# Substitutions in a nanobody designed against FwdD

The target is the putative formylmethanofuran dehydrogenase, subunit D (FwdD).

Target sequence: MPETQFILITGRSTKQGSSAHLGKDAQEYRDEVSTLQMNLKDIEAIGLQDGVQARVTSNYGSIVVKLKKTDIPQGIVFIPYGELSNALIGPDTQATGMPDSKGITVEVGRHD

Starting nanobody, numbered sequentially: QWQLVESGGGLVQAGGSLRLSCTASGFTLSNKINGWYRQTAGNEREWVAFIFPGGDTSYADSVKGRFTISRDNAKNTVYLQMNSLKPEDTAVYYCAANRSDTRPDFHWGQGTPVTVSS

Folding the sequences together gives this model.
């Protein structure tokens, strides 16, 4: 696997759950769903640092996220469901509304 | 209590095959992301293969075309069929399943050792 490619896992956010769109804590929700959780050794291996912006690219699209180090296993990156993650997953998955996350290959690199 | 139990490891000559099994108890595998990792001494666990709730699979480049992950939902068991084994495949193999869909938290088995001799 090239050093810049990872398996993206998506899932539910921890902030506000299903009600995040309705009011308070909207900024915390927007922050969470725009943050890519990633193993620190993987962040360093692609020449980046915890807390910086990165570009994430799939076959369907490209988004800009903030990196957050976490104890996720190497080779895996995580972002909660949201408008940004939907851009990576593509329309067929969005159209089905599947409750379980679907793994996809993404490239993570510098935001230029 | 969640448990994952791997089996099927052992000693095999290069070019040979092994089939690893991982049976879950206390939870259902089919609605989880299931995976195999492997580990050599002094290194972190490295990703080998994943199978997703919809049945899609992904493989590390080093094993593509040689290894196959599959799942038997009725037996609550995930398999790793390892063909054309190389000495570089020598490792302890771990089964994994995600514990939560709100954060990247994985439950691990105890591991099954695989040795590939030349």
């Amino acid at each position: 696997m090239p050093e810049t490619q990872f398996i993206l896992i998506t899932g539910r956010s921890t902030k506000q759950g299903s009600s995040a769109h309705l009011g308070k804590d909207a900024q915390e929700y927007r922050d969470e769903v725009s943050t890519l959780q990633m193993n620190l050794k993987d962040i360093e291996a692609i020449g980046l640092q915890d807390g910086v912006q990165a570009r994430v690219t799939s076959n369907y699209g490209s988004i800009v996220v903030k990196l957050k180090k976490t104890d996720i296993p190497q080779g895996i990156v995580f972002i909660p469901y949201g408008e940004l993650s939907n851009a990576l997953i593509g329309p067929d998955t969005q159209a089905t509304g599947m409750p379980d996350s679907k793994g996809i290959t993404v490239e993570v690199g510098r935001h230029d | 209590q969640w448990q994952l139990v791997e089996s099927g490891g052992g000693l095999v000559q290069a070019g040979g095959s092994l089939r690893l099994s991982c049976t879950a108890s206390g939870f259902t595998l089919s609605n989880k992301i299931n995976g195999w990792y492997r580990q050599t001494a002094g290194n972190e666990r490295e990703w080998v293969a994943f199978i997703f709730p919809g049945g899609d699979t992904s493989y590390a480049d080093s094993v593509k075309g040689r290894f196959t992950i599959s799942r038997d939902n009725a037996k609550n068991t995930v398999y790793l069929q390892m063909n054309s084994l190389k000495p570089e495949d020598t490792a302890v193999y771990y089964c994994a399943a995600n514990r939560s869909d709100t954060r990247p938290d994985f439950h691990w088995g105890q591991g099954t050792p695989v040795t590939v001799s030349s």

Every structure here, and every gain, loss or neutral effect, is a computational estimate rather than a measurement.

## 1. I33Y+T102L+P104H

With I33Y+T102L+P104H, the nanobody is a weaker predicted binder than the parent sequence, here the starting design. In the parent, CDR1's Ile33 rests on target Ile9, while CDR3's Thr102 meets target Arg12 and its Pro104 meets target Ile72 and Phe78. The variant cannot be placed reliably. Larger side chains may crowd these sites, but no single substitution can be blamed.

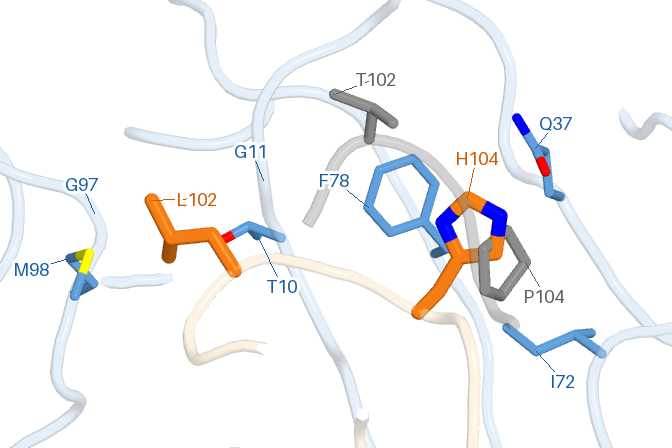
P104H and T102L near target Gly11, Ile72 and Phe78, with old side chains gray, new ones orange and target residues blue. Throughout, dashed lines are the polar contacts of just the one model drawn; the text goes by what most predictions agree on, which may be fewer bonds.

## 2. D101I

The predicted effect of D101I on binding is unfavorable. Asp101 in CDR3 lies against target Arg12, forming a salt bridge and a hydrogen bond between backbones. The variant has no dependable pose, but a hydrophobic, branched side chain plausibly sits poorly beside that charged residue.

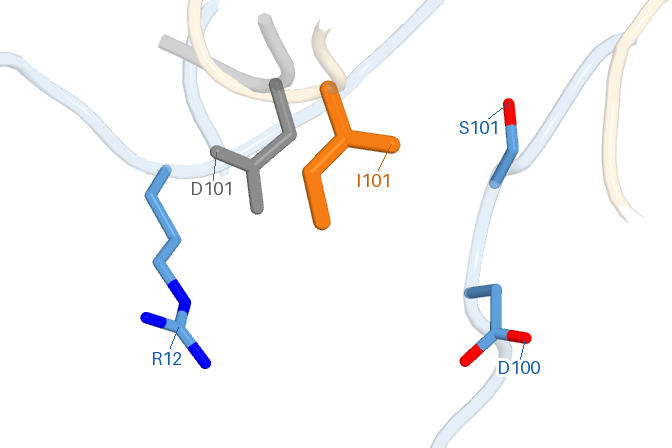
D101I beside target Arg12, Asp100 and Ser101.

## 3. N31Y+D101Y+T102E

N31Y+D101Y+T102E is expected to leave the nanobody far less able to bind. Its Asn31, in CDR1, has no stable target contact, whereas its Asp101 and Thr102 both engage target Arg12. Disturbing that pair is a possible cause, though no trustworthy pose emerges to check it.

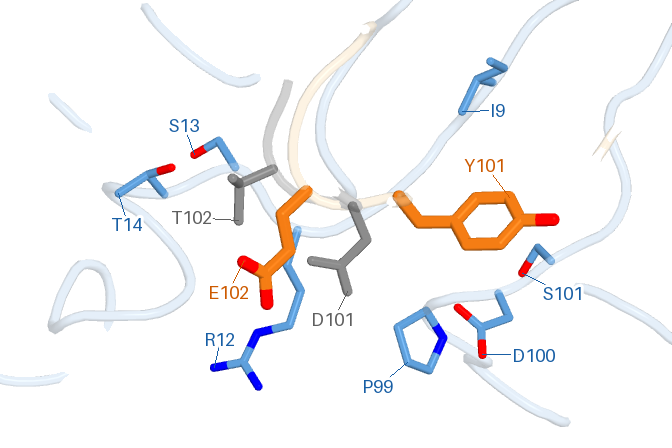
D101Y and T102E near target Arg12, Thr14 and Asp100.

## 4. S58V

S58V makes the nanobody bind better, according to the prediction. Ser58 in CDR2 only grazes target Ile7, while valine packs against it. Trading a hydroxyl for nonpolar bulk probably covers this hydrophobic side chain more fully. S58V joins the parent sequence.

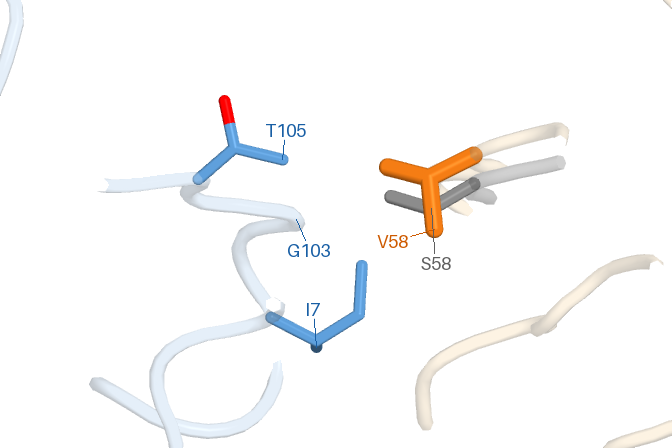
S58V with target Ile7, Gly103 and Thr105.

## 5. S100A

The nanobody with S100A is comparable to its parent in predicted binding. Neither serine nor alanine at this CDR3 position holds a lasting contact, which may explain the indifference. Elsewhere, binder Asp61 comes near the similarly charged target Glu3. The parent is unchanged.

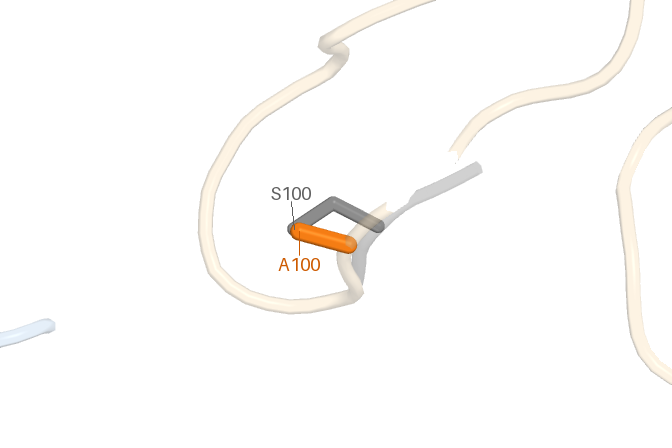
S100A, with no target residue near enough to draw.

## 6. P53Q+D56E+V58R

For P53Q+D56E+V58R, all in CDR2, the computed effect on binding is unfavorable. Binder Gln53 presses on target Asp100 and Ser101, which proline only brushed, and hydrogen-bonds to the latter's backbone. Binder Arg58 stays on target Ile7 and bonds to the backbone of target Gly103, but binder Glu56 largely loses aspartate's packing on target Lys102. Extra hydrogen bonds do not guarantee a gain, and the three effects cannot be separated.

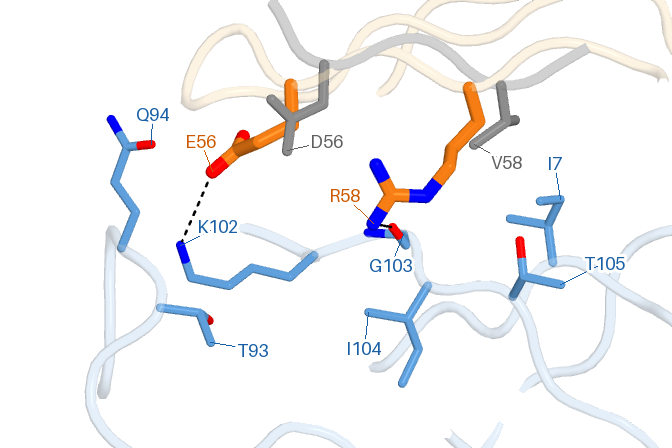
V58R and D56E near target Ile7, Lys102 and Gly103.

## 7. F52Y

The F52Y variant is predicted to be much less able to bind. Phe52 in CDR2 fits against target Ile7, Lys102 and Gly103, and with tyrosine no convincing pose is found. The only addition is a hydroxyl, so the site may lack room or a hydrogen-bond partner for it.

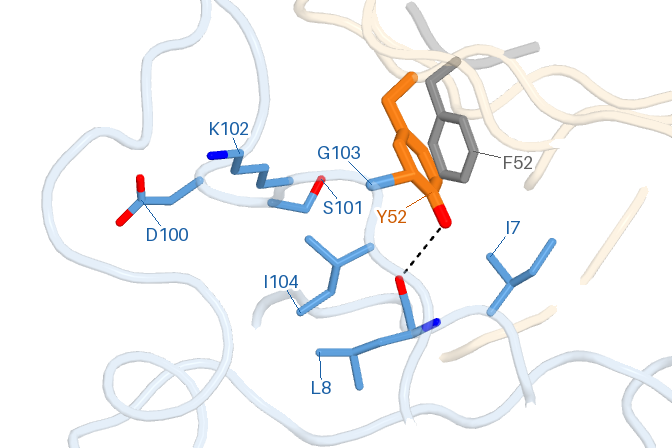
F52Y among target Ile7, Lys102 and Gly103.

## 8. R103N

R103N makes little difference to modelled binding. Arg103 in CDR3 hydrogen-bonds to target Thr70 and forms a salt bridge with target Asp71, whereas asparagine merely skims target Arg12. The lost interactions may be worth little because water competes for the same groups. The parent keeps arginine.

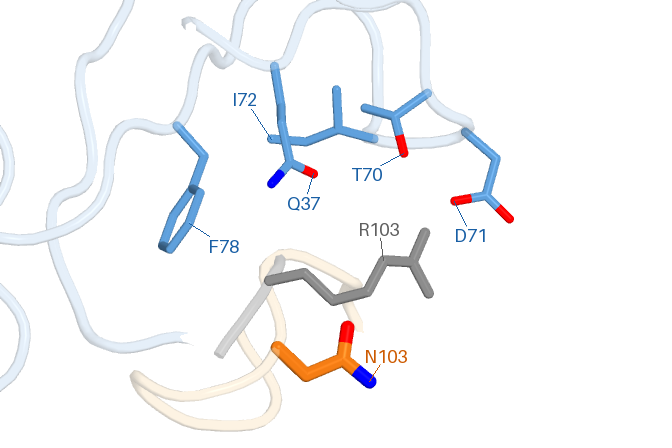
R103N near target Thr70, Asp71 and Ile72.

## 9. F50V

F50V gives a weaker predicted binder than the parent sequence. Phe50 in CDR2 spans target Ile7 and Ile76, but valine reaches only the first. Binder Tyr37 also loses its hydrogen bond to the backbone of target Gln74. New packing by binder Trp47 on target Gly75, and binder Val58 on target Thr105, apparently fails to replace the ring.

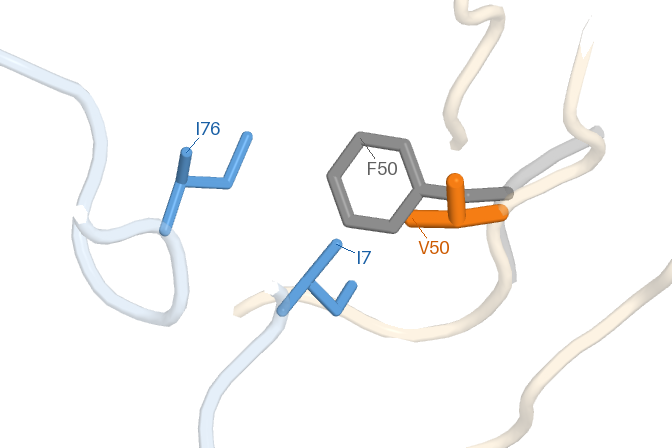
F50V with target Ile7 and Ile76.

## 10. V58I+R103Y+P104L

V58I+R103Y+P104L has a strongly unfavorable effect on predicted binding. The parent's Val58 covers target Ile7, its Arg103 engages target Thr70 and Asp71, and its Pro104 nestles among target Ile9, Ile72, Ile76 and Phe78. Losing proline's compact, rigid ring could matter, as in variant 1, but neither variant isolates that change or yields a reliable pose.

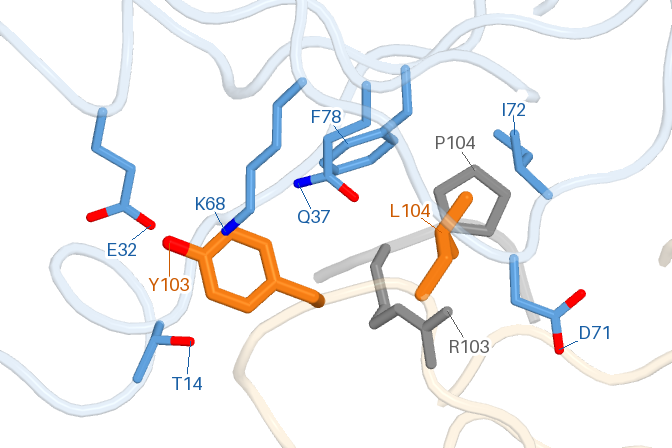
R103Y and P104L near target Asp71, Ile72 and Phe78.

## 11. D101R

D101R is expected to leave the nanobody about as able to bind as before. Aspartate's salt bridge and backbone hydrogen bond to target Arg12 disappear, and arginine only brushes target Gly11 and Arg12. A new backbone hydrogen bond between binder Gly54 and target Ser101 may compensate. Read alongside D101I, this suggests that polarity matters more here than negative charge. The substitution is not kept.

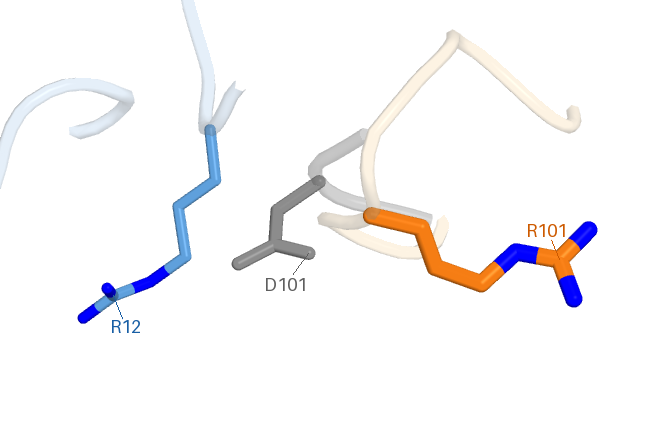
D101R beside target Arg12.

## 12. N98I

N98I makes the nanobody bind better in the computation. Asn98 in CDR3 has no consistent contact, while isoleucine reaches target Ile9. Binder Ser100 also gains a hydrogen bond to the backbone of target Thr10, and binder Thr102 meets target Thr14. The hydrophobic contact may help seat the whole loop. N98I enters the parent sequence.

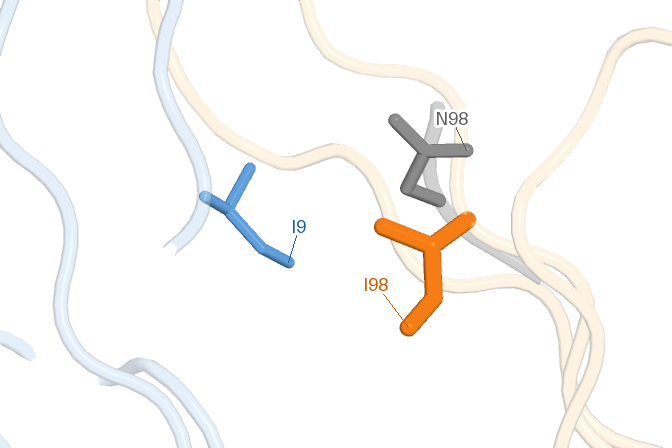
N98I beside target Ile9.

## 13. F52L+P53I+S100A

With F52L+P53I+S100A, the nanobody is a stronger predicted binder than its parent. Its Leu52 keeps target Ile7 but releases target Gly103. Its Ile53 lies on target Ser101 and Lys102, whereas proline scarcely reached target Asp100. Its Ala100 trades the bond to target Thr10 for packing on target Ile9 and a backbone hydrogen bond to target Ser101.

Elsewhere, binder Glu44 exchanges its salt bridge with target Lys41 for hydrogen bonds to target Asn39 and Gln74, and binder Ile98 leaves target Ile9. The interface seems to resettle, so the credit belongs to the set, and all three substitutions carry forward.

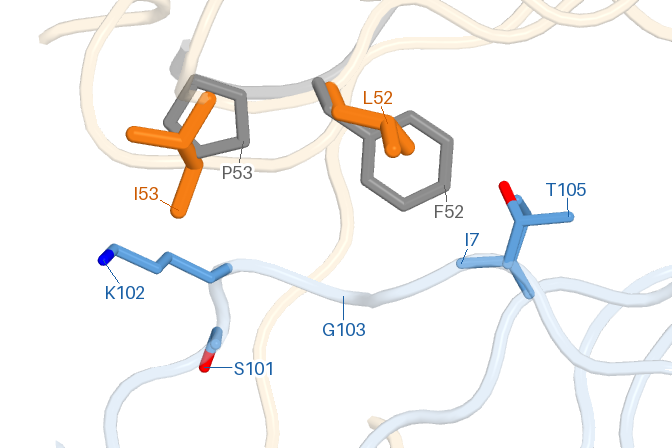
F52L and P53I near target Ile7, Ser101 and Lys102, with the old binder superimposed on the new pose.

## 14. A100M

The modelled effect of A100M on binding is unfavorable. Methionine touches target Ile9, Thr10, Gly11, Phe78 and Ser101, but alanine's backbone hydrogen bond is gone, and binder Glu44 stops packing against target Lys41 and Gln74. Despite its wider reach, the long side chain may push the partners out of alignment.

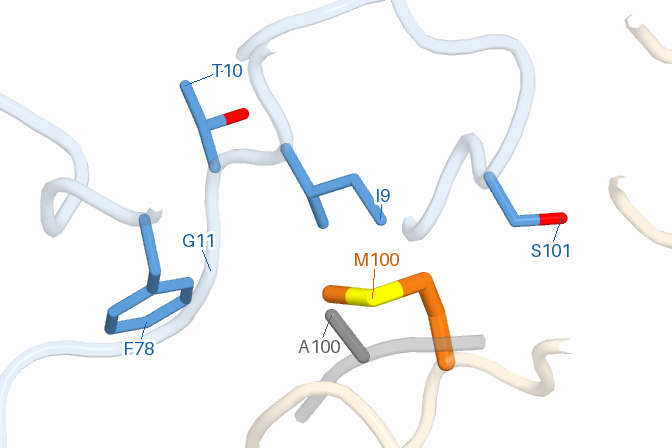
A100M among target Ile9, Thr10, Gly11, Phe78 and Ser101.

## 15. F50Y

F50Y is predicted to leave the nanobody far less able to bind. Tyrosine retains target Ile7 and Ile76 and hydrogen-bonds to the backbone of target Gln74, but loses target Gly75. Packing also disappears between binder Glu44 and target Gln74, and between binder Ile98 and target Ile76. Accommodating the hydroxyl probably costs more than its bond returns.

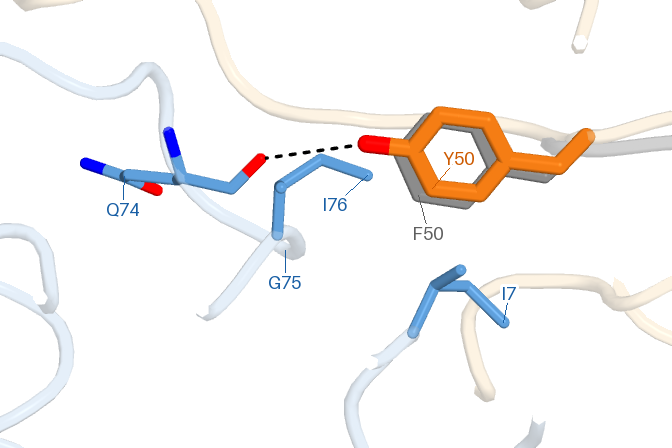
F50Y with target Ile7, Gln74, Gly75 and Ile76.

## 16. I53D

I53D hardly alters how well the nanobody is expected to bind. Aspartate stays against target Lys102 but gives up target Ser101. Binder Arg99 gains a salt bridge to target Asp100, while binder Ile33 loses target Ile9. These changes may offset one another, and the parent keeps isoleucine.

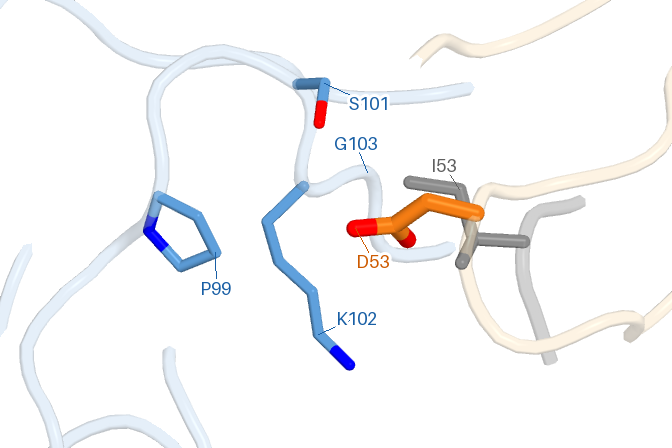
I53D near target Ser101 and Lys102.

## 17. I33L

The nanobody with I33L roughly matches its parent in predicted binding. Isoleucine contacts target Ile9 and Lys102, whereas leucine meets target Ile7, and binder Ile98 loses target Ile76. One hydrophobic contact can apparently stand in for another here. The substitution is not adopted.

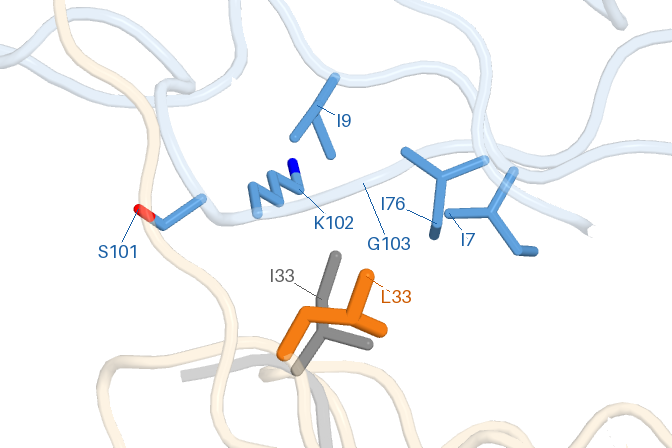
I33L near target Ile7, Ile9 and Lys102.

## The resulting design

The best design carries F52L+P53I+S58V+N98I+S100A. It is predicted to bind far better than the starting nanobody, with moderate confidence in the modelled interface.

Final sequence: QWQLVESGGGLVQAGGSLRLSCTASGFTLSNKINGWYRQTAGNEREWVAFILIGGDTVYADSVKGRFTISRDNAKNTVYLQMNSLKPEDTAVYYCAAIRADTRPDFHWGQGTPVTVSS

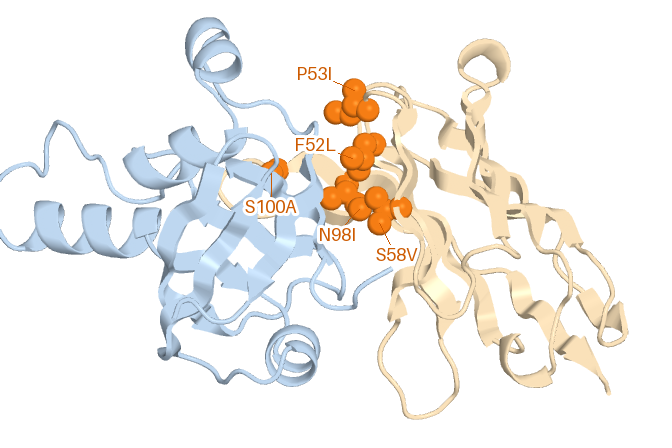
The final complex, with the target pale blue, the binder pale orange and side chains that differ from the start as orange spheres.

## What FwdD wants from a binder

The predictions favor well-fitted hydrophobic cover over target Ile7, Ile9, Ile76 and Phe78. On the binder, this means phenylalanine at 50, valine at 58 and isoleucine at 98, alongside Leu52, Pro104 and an aliphatic residue at 33. Binder position 100 does best when small.

The binder's Tyr37, Phe106 and Trp108 surround target Pro73, its Trp47 covers target Gln74 and Gly75, and its Glu44 supplies hydrogen bonds. These positions are never varied, so their importance is inferred from contacts alone.

Individual salt bridges appear less important. Binder positions 101 and 103 can each lose theirs with little predicted change, and position 53 accepts isoleucine or aspartate.

The predictions argue against tyrosine at binder positions 50 and 52, valine at 50, methionine at 100 and isoleucine at 101. Replacing binder Pro104 also looks risky, though that evidence comes only from combined substitutions. Overall, they favor snug nonpolar packing over simply adding bulk or hydrogen bonds.